Antibody substitutions against a lipoyl-binding domain

The target is a lipoyl-binding domain-containing protein from Paucilactobacillus.

Target sequence: MNEQQLKQLITDLAALDFVHAKIKLDDFELELERPDTTSQFTQQKQTRGDVIVVKSPMIGIFHVNEAPLQVGQRVETGMTVGQIESMKLFNEVTSPASGIVERVLCEDGQTVEYDQPLIEIREGA

Starting antibody Fv, heavy chain (HC) and light chain (LC), each numbered sequentially: VH: QVQLLESGAELARPGASVKLSCKASGYTFTASWMQWVRQRPGQGLEWIGAIFPGSGSTRYSQKFKGKATLTADTSSSTASMQLSSLASEDSAVYYCARRYRAIFYWGQGTSVTVSS VL: DIQMTQSPSSLSASLGGKVTITCKANQDVMEYVAWYQHKPGKGPRLLIYYADDLASGISSRFSGSGSGRDYSFSISNLEPEDAATYYCLQLWSIDATFGGGTKLEIK

Predicted structure:
């Protein structure tokens, strides 16, 4: 199978409505996976605000608040969601939006990279 | 003031289990990692593992996986470590310590003696 | 999987002298190194944190330095009370790691 045939096969498969596909032809094996669009469509019928991802502004160590944020908790714009310890300094990370915490993606003491997701907030709630 | 009150000395037979406790006060128990450390006679300090009581998340040194089990009871602000399948080499002083940022705040230690 | 190699394992020195203890990490630990004093029957006592910061209430006879993988700890103007075992500790990872320790005797 040459490069153009493979590209065409992937293009044709992407047009089909599947979550997981596995194709095996002699010595060739191709496995494709994407998010379950059926489940997404069902859930997306319920009107929800945008999901805002609060990201680390720097490389460092993530620290939770004294009262750690939990899923389902309401936050307001400018509220501290945690701190990044970098170069022995503690830098507050604030929420850019008001809404409900949907996911907490880092634990206390976890090292983080620049732009690493920390929490997800559902805006407008 | 951070205070960690550890349970009393333990004497056990080989093959038994013991449960050590560490009652915390003076800080938000659910928002700090609790460390466990041992020192065998004539040996250095060994990090056993840690628990984050707010989530129940645990971390273990590879050496202590299967030996130590860390738990926390947030209603009593008490962290516990169960040591299983005790052998003579598990005779040691065991410390709990609260980590806040880059500092450990230590308990006084609990002596465990395993003898035939 | 951070490891701390501490040297020397034991050390003997005279009153009023100076000693230096080193720790070498197997990777960059970003100056997240603490130094502890440990005496029998007592919990470990913090002396230095963040590689070079003196802990509250600790004599300025104790000092630390270093960066990257290489860290040093010194005690100047030795006193009899300095006889103890000393440990480095890395705190860059949640999985903390002690050095092997240095037993200091005062002759």
């Amino acid at each position: 199978m040459n490069e153009q045939q493979l590209k065409q096969l992937i293009t044709d498969l992407a047009a089909l409505d599947f979550v997981h596909a596995k194709i095996k032809l002699d010595d060739f094996e191709l496995e494709l996976e994407r998010p379950d669009t059926t489940s997404q469509f069902t859930q997306q019928k319920q009107t929800r605000g945008d999901v805002i991802v609060v990201k680390s502004p720097m490389i460092g160590i993530f620290h939770v608040n004294e009262a750690p944020l939990q899923v389902g908790q309401r936050v307001e714009t400018g509220m501290t969601v945690g701190q990044i310890e970098s170069m022995k300094l503690f830098n507050e990370v604030t929420s850019p939006a008001s809404g409900i915490v949907e996911r907490v993606l880092c634990e206390d003491g976890q090292t983080v990279e620049y732009d690493q997701p920390l929490i997800e907030i559902r805006e407008g709630a | 003031q951070v205070q960690l009150l550890e349970s009393g000395a333990e004497l056990a037979r080989p093959g038994a289990s013991v449960k050590l406790s560490c009652k915390a006060s003076g800080y938000t128990f659910t928002a700090s990692w609790m460390q466990w450390v041992r020192q065998r006679p004539g040996q250095g300090l060994e990090w056993i593992g840690a628990i984050f009581p707010g989530s129940g998340s645990t971390r273990y040194s590879q050496k202590f996986k299967g030996k130590a089990t860390l738990t926390a009871d947030t209603s009593s602000s008490t962290a516990s470590m169960q040591l299983s399948s005790l052998a003579s080499e598990d005779s040691a002083v065991y410390y709990c310590a609260r980590r806040y940022r880059a500092i450990f705040y230590w308990g006084q230690g609990t002596s465990v003696t395993v003898s035939s | 999987d951070i490891q701390m190699t501490q040297s020397p394992s034991s050390l003997s020195a005279s009153l009023g002298g100076k000693v230096t203890i080193t720790c070498k990490a197997n990777q960059d630990v970003m100056e997240y190194v603490a130094w502890y004093q440990h005496k029998p029957g007592k919990g470990p006592r913090l002396l230095i944190y963040y590689a070079d910061d003196l802990a509250s209430g600790i004599s300025s006879r104790f000092s630390g330095s270093g960066s990257g993988r290489d860290y040093s700890f010194s005690i100047s103007n030795l006193e009899p009370e300095d006889a103890a075992t000393y440990y480095c500790l890395q705190l860059w990872s949640i999985d903390a790691t002690f050095g092997g320790g240095t037993k200091l005797e005062i002759k």

All structures and binding changes here were computed by a structure prediction model, not measured.

1. The first design had phenylalanine in place of HC Gly54, a CDR-H2 residue with no steady hold on the target. It ranked higher than the start and became the reference. The ring lay against the target's Pro68 and Gln70, probably covering loop surface that glycine could not reach.

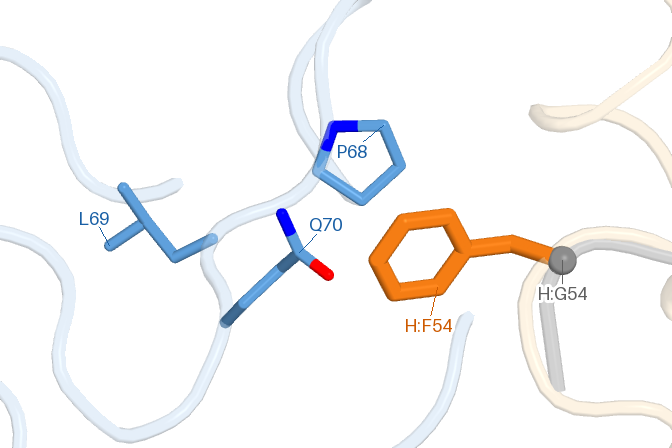
HC Gly54 to Phe beside Pro68, Leu69 and Gln70, with the old residue gray, the new orange and the target blue. Each close-up shows one of several predicted models, with close polar atoms joined by dashes; some don't hold up in repeat predictions, and the text doesn't count them.

2. Arginine went in place of LC Trp92, which rested on the target's Gly60, Ile61 and Thr111 from CDR-L3. Predicted binding was far weaker. The model could not place this antibody reliably, so its contacts are uncertain, but a flexible, charged side chain is plausibly a poor match for this uncharged patch.

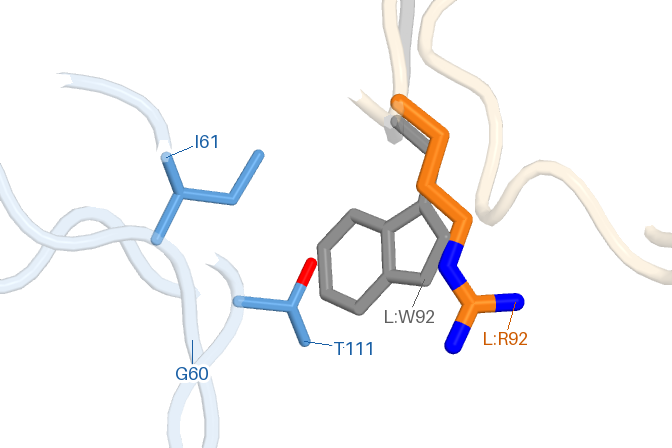
LC Trp92 to Arg, with the target's Gly60, Ile61 and Thr111.

3. Serine was tried in place of LC Asp53, a CDR-L2 residue that only grazed the target's Lys88. The ranking hardly moved, and the reference stayed. Serine was just as peripheral, suggesting that the charge contributed little here.

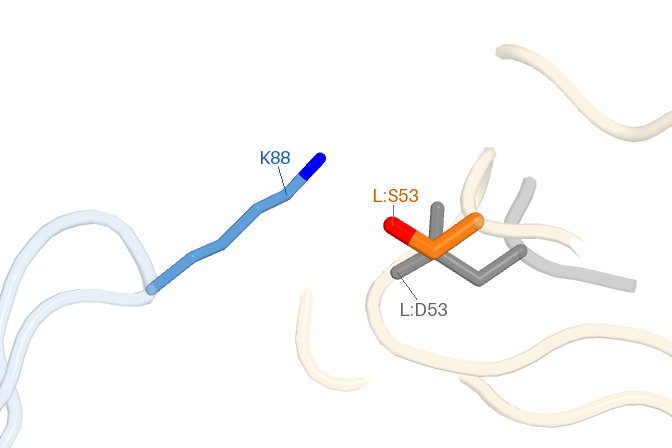
LC Asp53 to Ser, near the target's Lys88.

4. This design put valine in place of HC Ala31, which touched the target's Glu66 and Pro68 from CDR-H1. It ranked far higher and became the reference. Valine kept those contacts and reached the target's Val64, likely filling a gap with nonpolar surface. Elsewhere, HC Trp33 gained a hydrogen bond to the target's Asp108, while LC Asp52 lost its salt bridge to Lys88.

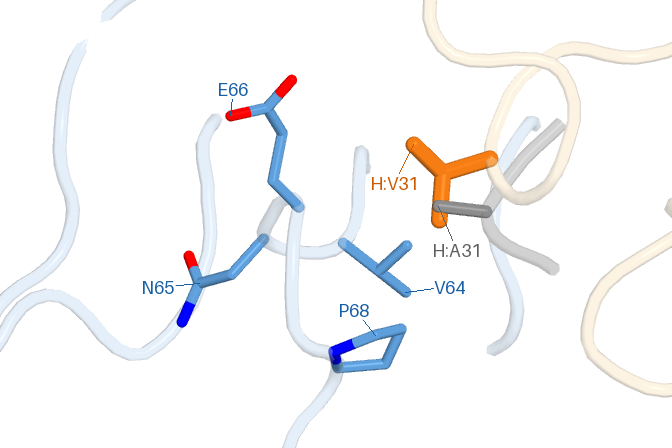
HC Ala31 to Val, with the target's Val64, Asn65, Glu66 and Pro68.

5. Proline stood in place of LC Tyr50, which hydrogen-bonded to the target's Glu85 and Met87 backbone and leaned on Met87 and Lys88. Predicted binding fell sharply. Proline still touched Met87 and Lys88 but made neither hydrogen bond, the likely cost. A new bond from LC Tyr49 to the target's Glu85 evidently did not compensate.

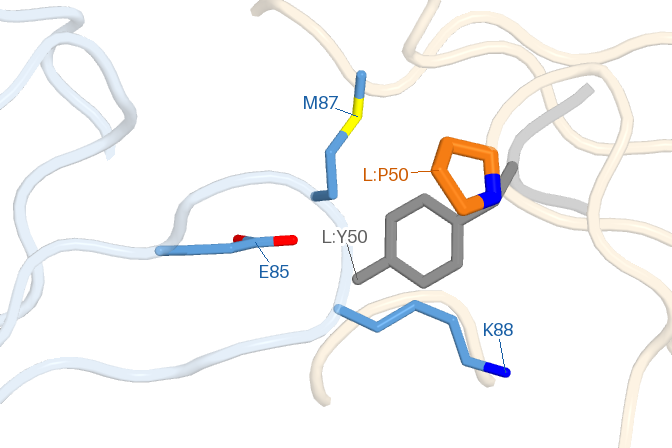
LC Tyr50 to Pro, with the target's Glu85, Met87 and Lys88.

6. Next came tyrosine in place of HC Thr28, a CDR-H1 hydrogen-bond partner of the target's Glu66. The design ranked lower. Tyrosine lay against Glu66 without bonding to it, so the shorter threonine seems to position its hydroxyl better.

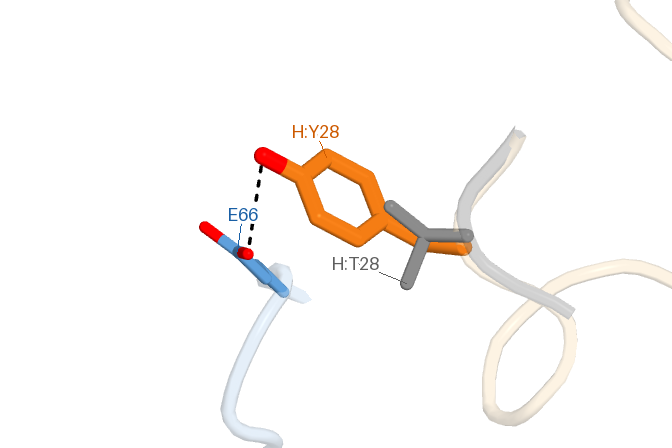
HC Thr28 to Tyr, beside the target's Glu66.

7. Asparagine was put in place of HC Phe54, which sat against the target's Pro68. Predicted binding weakened. Like the original glycine, asparagine found no lasting contact, supporting the idea that this position needs a large, nonpolar side chain to reach the proline.

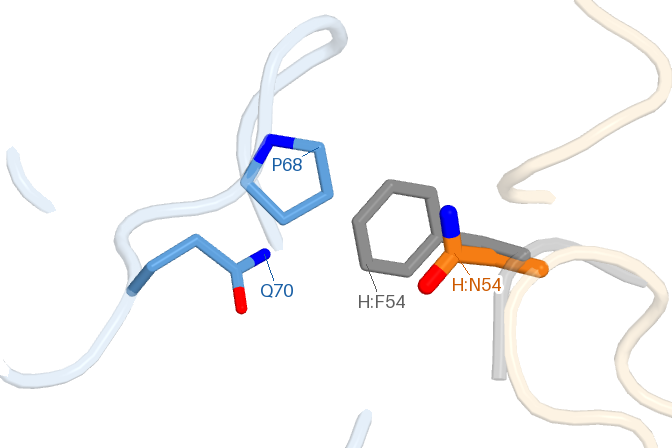
HC Phe54 to Asn, with the target's Pro68 and Gln70.

8. Isoleucine went in place of LC Glu31 in CDR-L1, which now touched the target's Met87, having formed a salt bridge with Lys88 at the start. The design ranked higher and took over as the reference. Isoleucine met both target residues, and LC Asp52 regained its bridge to Lys88. The nonpolar group may suit methionine and lysine's hydrocarbon stem while leaving the charge to a neighbor.

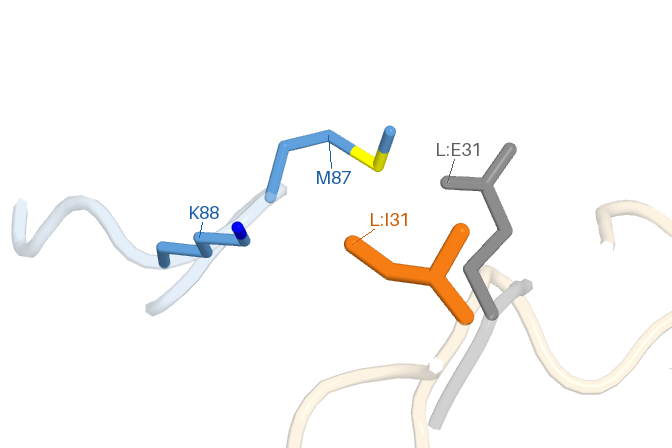
LC Glu31 to Ile, with the target's Met87 and Lys88.

9. This design carried threonine in place of LC Asp53, by now salt-bridged to the target's Lys88. Predicted binding was essentially unchanged, and aspartate was kept. Threonine hydrogen-bonded to the lysine instead, apparently an even trade.

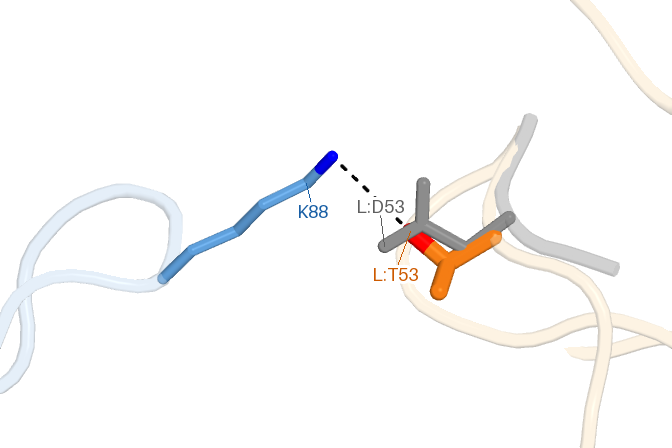
LC Asp53 to Thr, beside the target's Lys88.

10. Aspartate was tested in place of LC Ile94, which pressed on the target's Gly109 from CDR-L3. The design ranked below the reference. Aspartate only brushed the target's Gly109, Gln110 and Thr111. Looser packing probably hurt, as might a negative charge near the target's Glu107 and Asp108.

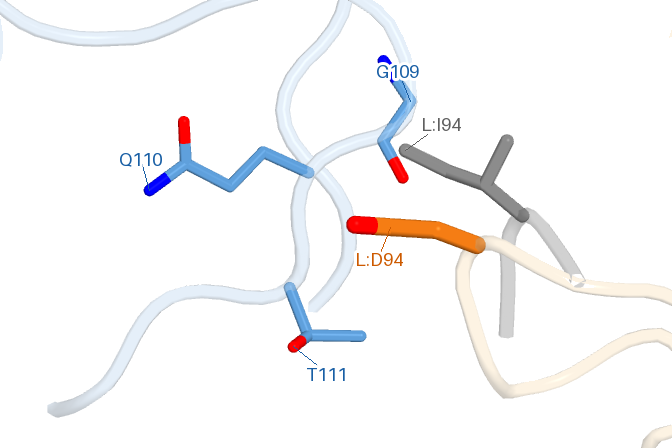
LC Ile94 to Asp, with the target's Gly109, Gln110 and Thr111, and the old binder overlaid on the new pose.

11. Histidine went in place of HC Phe52, whose ring spanned the target's Val64 and Asp108 from CDR-H2. Predicted binding was much weaker. Histidine hydrogen-bonded to Asp108 but left Val64, as did HC Val31, and HC Trp33 lost a hydrogen bond to the target's Asp108. The new polar contact seemingly could not replace the nonpolar cluster.

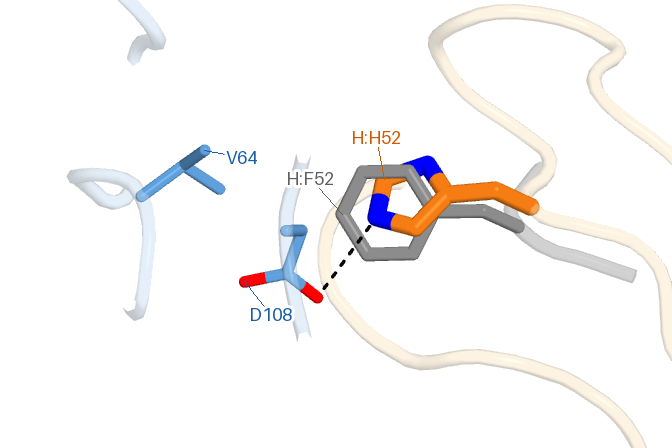
HC Phe52 to His, with the target's Val64 and Asp108.

12. The substitution here was phenylalanine in place of LC Tyr32, a CDR-L1 residue that lay against the target's Ile61 and Glu85 and hydrogen-bonded to the latter. Predicted binding was stronger, making this the reference. The ring kept both contacts without the hydrogen bond, while LC Met30 reached the target's Ile59 and LC Tyr50 settled against Glu85. Removing the hydroxyl may have allowed a closer fit.

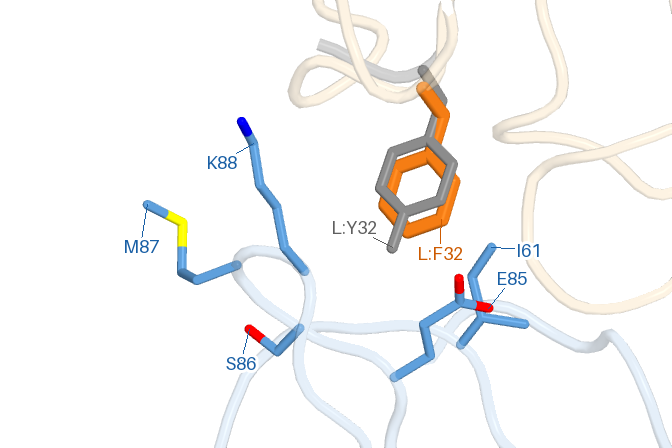
LC Tyr32 to Phe, with the target's Ile61, Glu85, Ser86, Met87 and Lys88.

13. Tyrosine was introduced in place of LC Asp53, which lay along the target's Lys88 and formed a salt bridge with it. The design ranked lower. Tyrosine kept the contact without the bridge, and LC Met30 left the target's Ile59. Since uncharged serine and threonine had been tolerated in earlier references, bulk may have mattered more than charge.

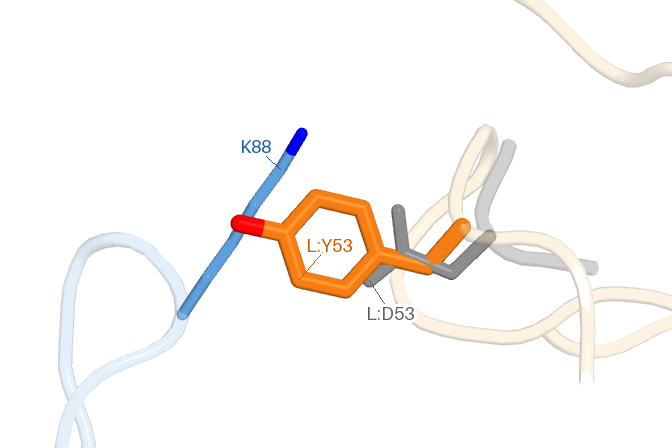
LC Asp53 to Tyr, beside the target's Lys88.

14. This design had phenylalanine in place of LC Tyr50, which hydrogen-bonded to the target's Glu85 and rested against Glu85 and Lys88. It ranked far lower. The ring stayed against both residues, pointing to the missing hydroxyl as the cause, though HC Trp33 also lost packing against the target's Asp108. With LC Tyr32 already replaced, the target's Glu85 was probably left without a partner.

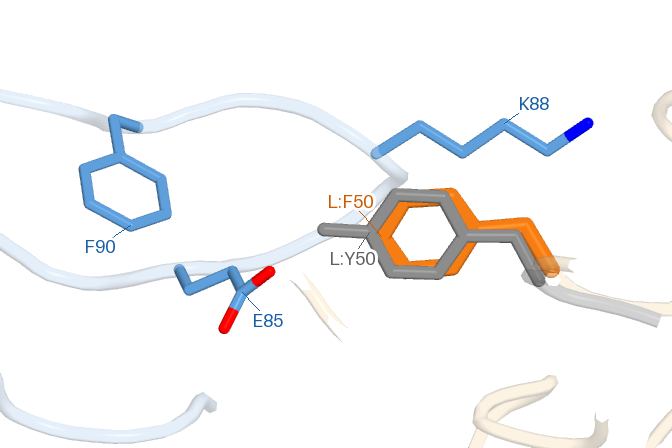
LC Tyr50 to Phe, with the target's Glu85, Lys88 and Phe90.

15. Isoleucine went in place of LC Trp92, which now covered the target's Ile59, Gly60, Ile61 and Thr111. Predicted binding was weaker. That packing vanished, leaving a hydrogen bond from the isoleucine's backbone to Thr111. Taken with the arginine result, this suggests the patch needs a broad, flat ring, not just a nonpolar group.

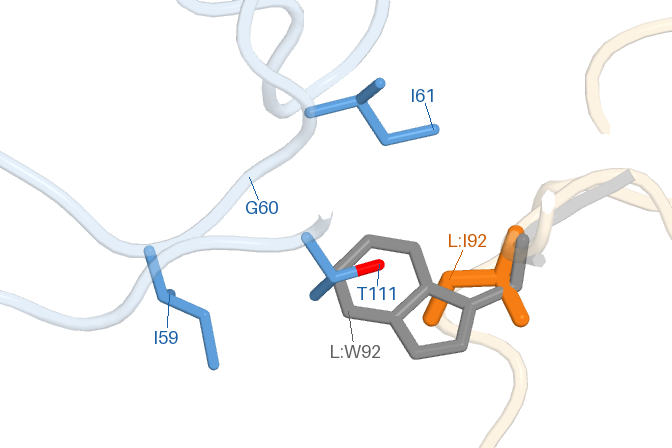
LC Trp92 to Ile, with the target's Ile59, Gly60, Ile61 and Thr111.

16. Methionine was tried in place of LC Leu91, a CDR-L3 residue in only marginal contact with the target's Ile61. The design ranked level with the reference, and leucine stayed. Methionine came no closer to a firm contact, which likely explains the tie.

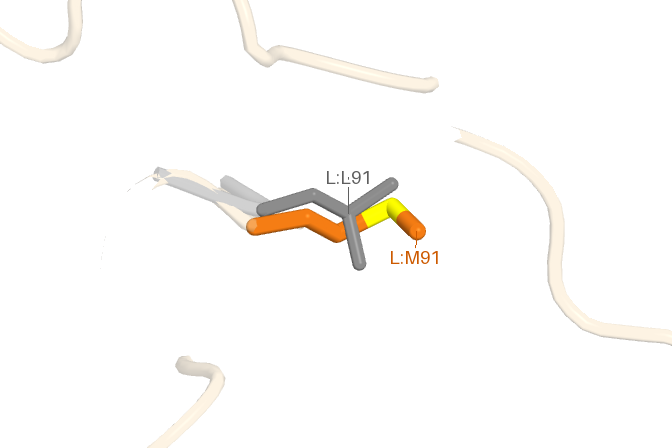
LC Leu91 to Met, with no target residue near enough to be drawn.

17. Glycine stood in place of HC Phe52, which lay against the target's Val64 and Asp108. Predicted binding dropped steeply. Glycine made no consistent contact, and HC Trp33 no longer pressed on the target's Asp108. As with histidine, the result suggests that phenylalanine both covers the target and supports its neighbors.

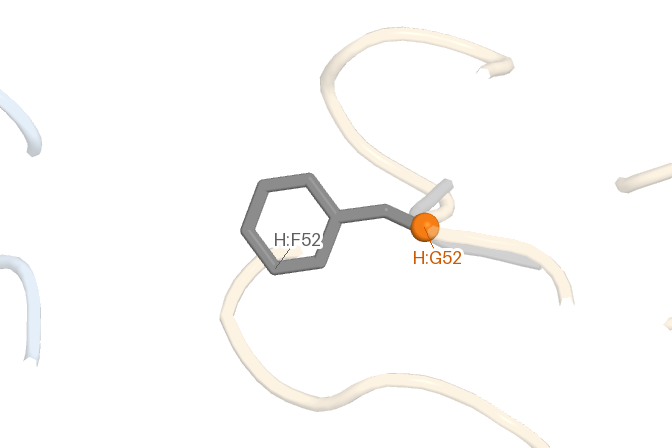
HC Phe52 to Gly, with the old binder overlaid on the new pose and no target residue near enough to be drawn.

The best design overall was design 12, carrying HC Val31, HC Phe54, LC Ile31 and LC Phe32. It ranked far higher than the start, with a confidently predicted interface.

Final sequence: VH: QVQLLESGAELARPGASVKLSCKASGYTFTVSWMQWVRQRPGQGLEWIGAIFPFSGSTRYSQKFKGKATLTADTSSSTASMQLSSLASEDSAVYYCARRYRAIFYWGQGTSVTVSS VL: DIQMTQSPSSLSASLGGKVTITCKANQDVMIFVAWYQHKPGKGPRLLIYYADDLASGISSRFSGSGSGRDYSFSISNLEPEDAATYYCLQLWSIDATFGGGTKLEIK

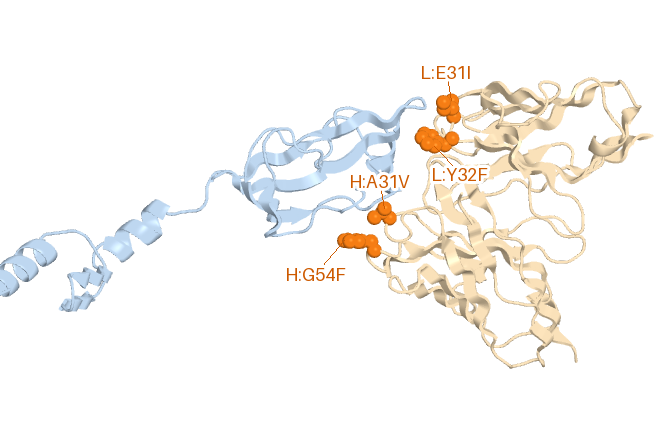
The final complex, with the target pale blue, the antibody pale orange and side chains that differ from the start as orange spheres.

Against this target, the predictions favor well-fitted nonpolar side chains around selected polar contacts. Valine at HC 31 and phenylalanine at HC 52 and HC 54 covered the target's Val64 and Pro68. Tryptophan at LC 92 covered the target's strand at Gly60 and Ile61, with phenylalanine at LC 32 also on Ile61. Isoleucine suited LC 31, beside the target's Lys88, and LC 94, against its Gly109.

Among polar contacts, the predictions most strongly favor the LC Tyr50 hydroxyl on the target's Glu85, followed by HC Thr28 on Glu66. HC Trp33, HC Ser57 and LC Asp52 bonded to the target's Asp108, Glu107 and Lys88, respectively, but were never varied. LC 53 accepted small polar residues, and LC 91 accepted methionine.

The predictions argue against smaller or more polar replacements for HC Phe52, HC Phe54 and LC Trp92, a negative charge at LC 94, bulky tyrosine at HC 28 or LC 53, and losing the hydroxyl at LC 50.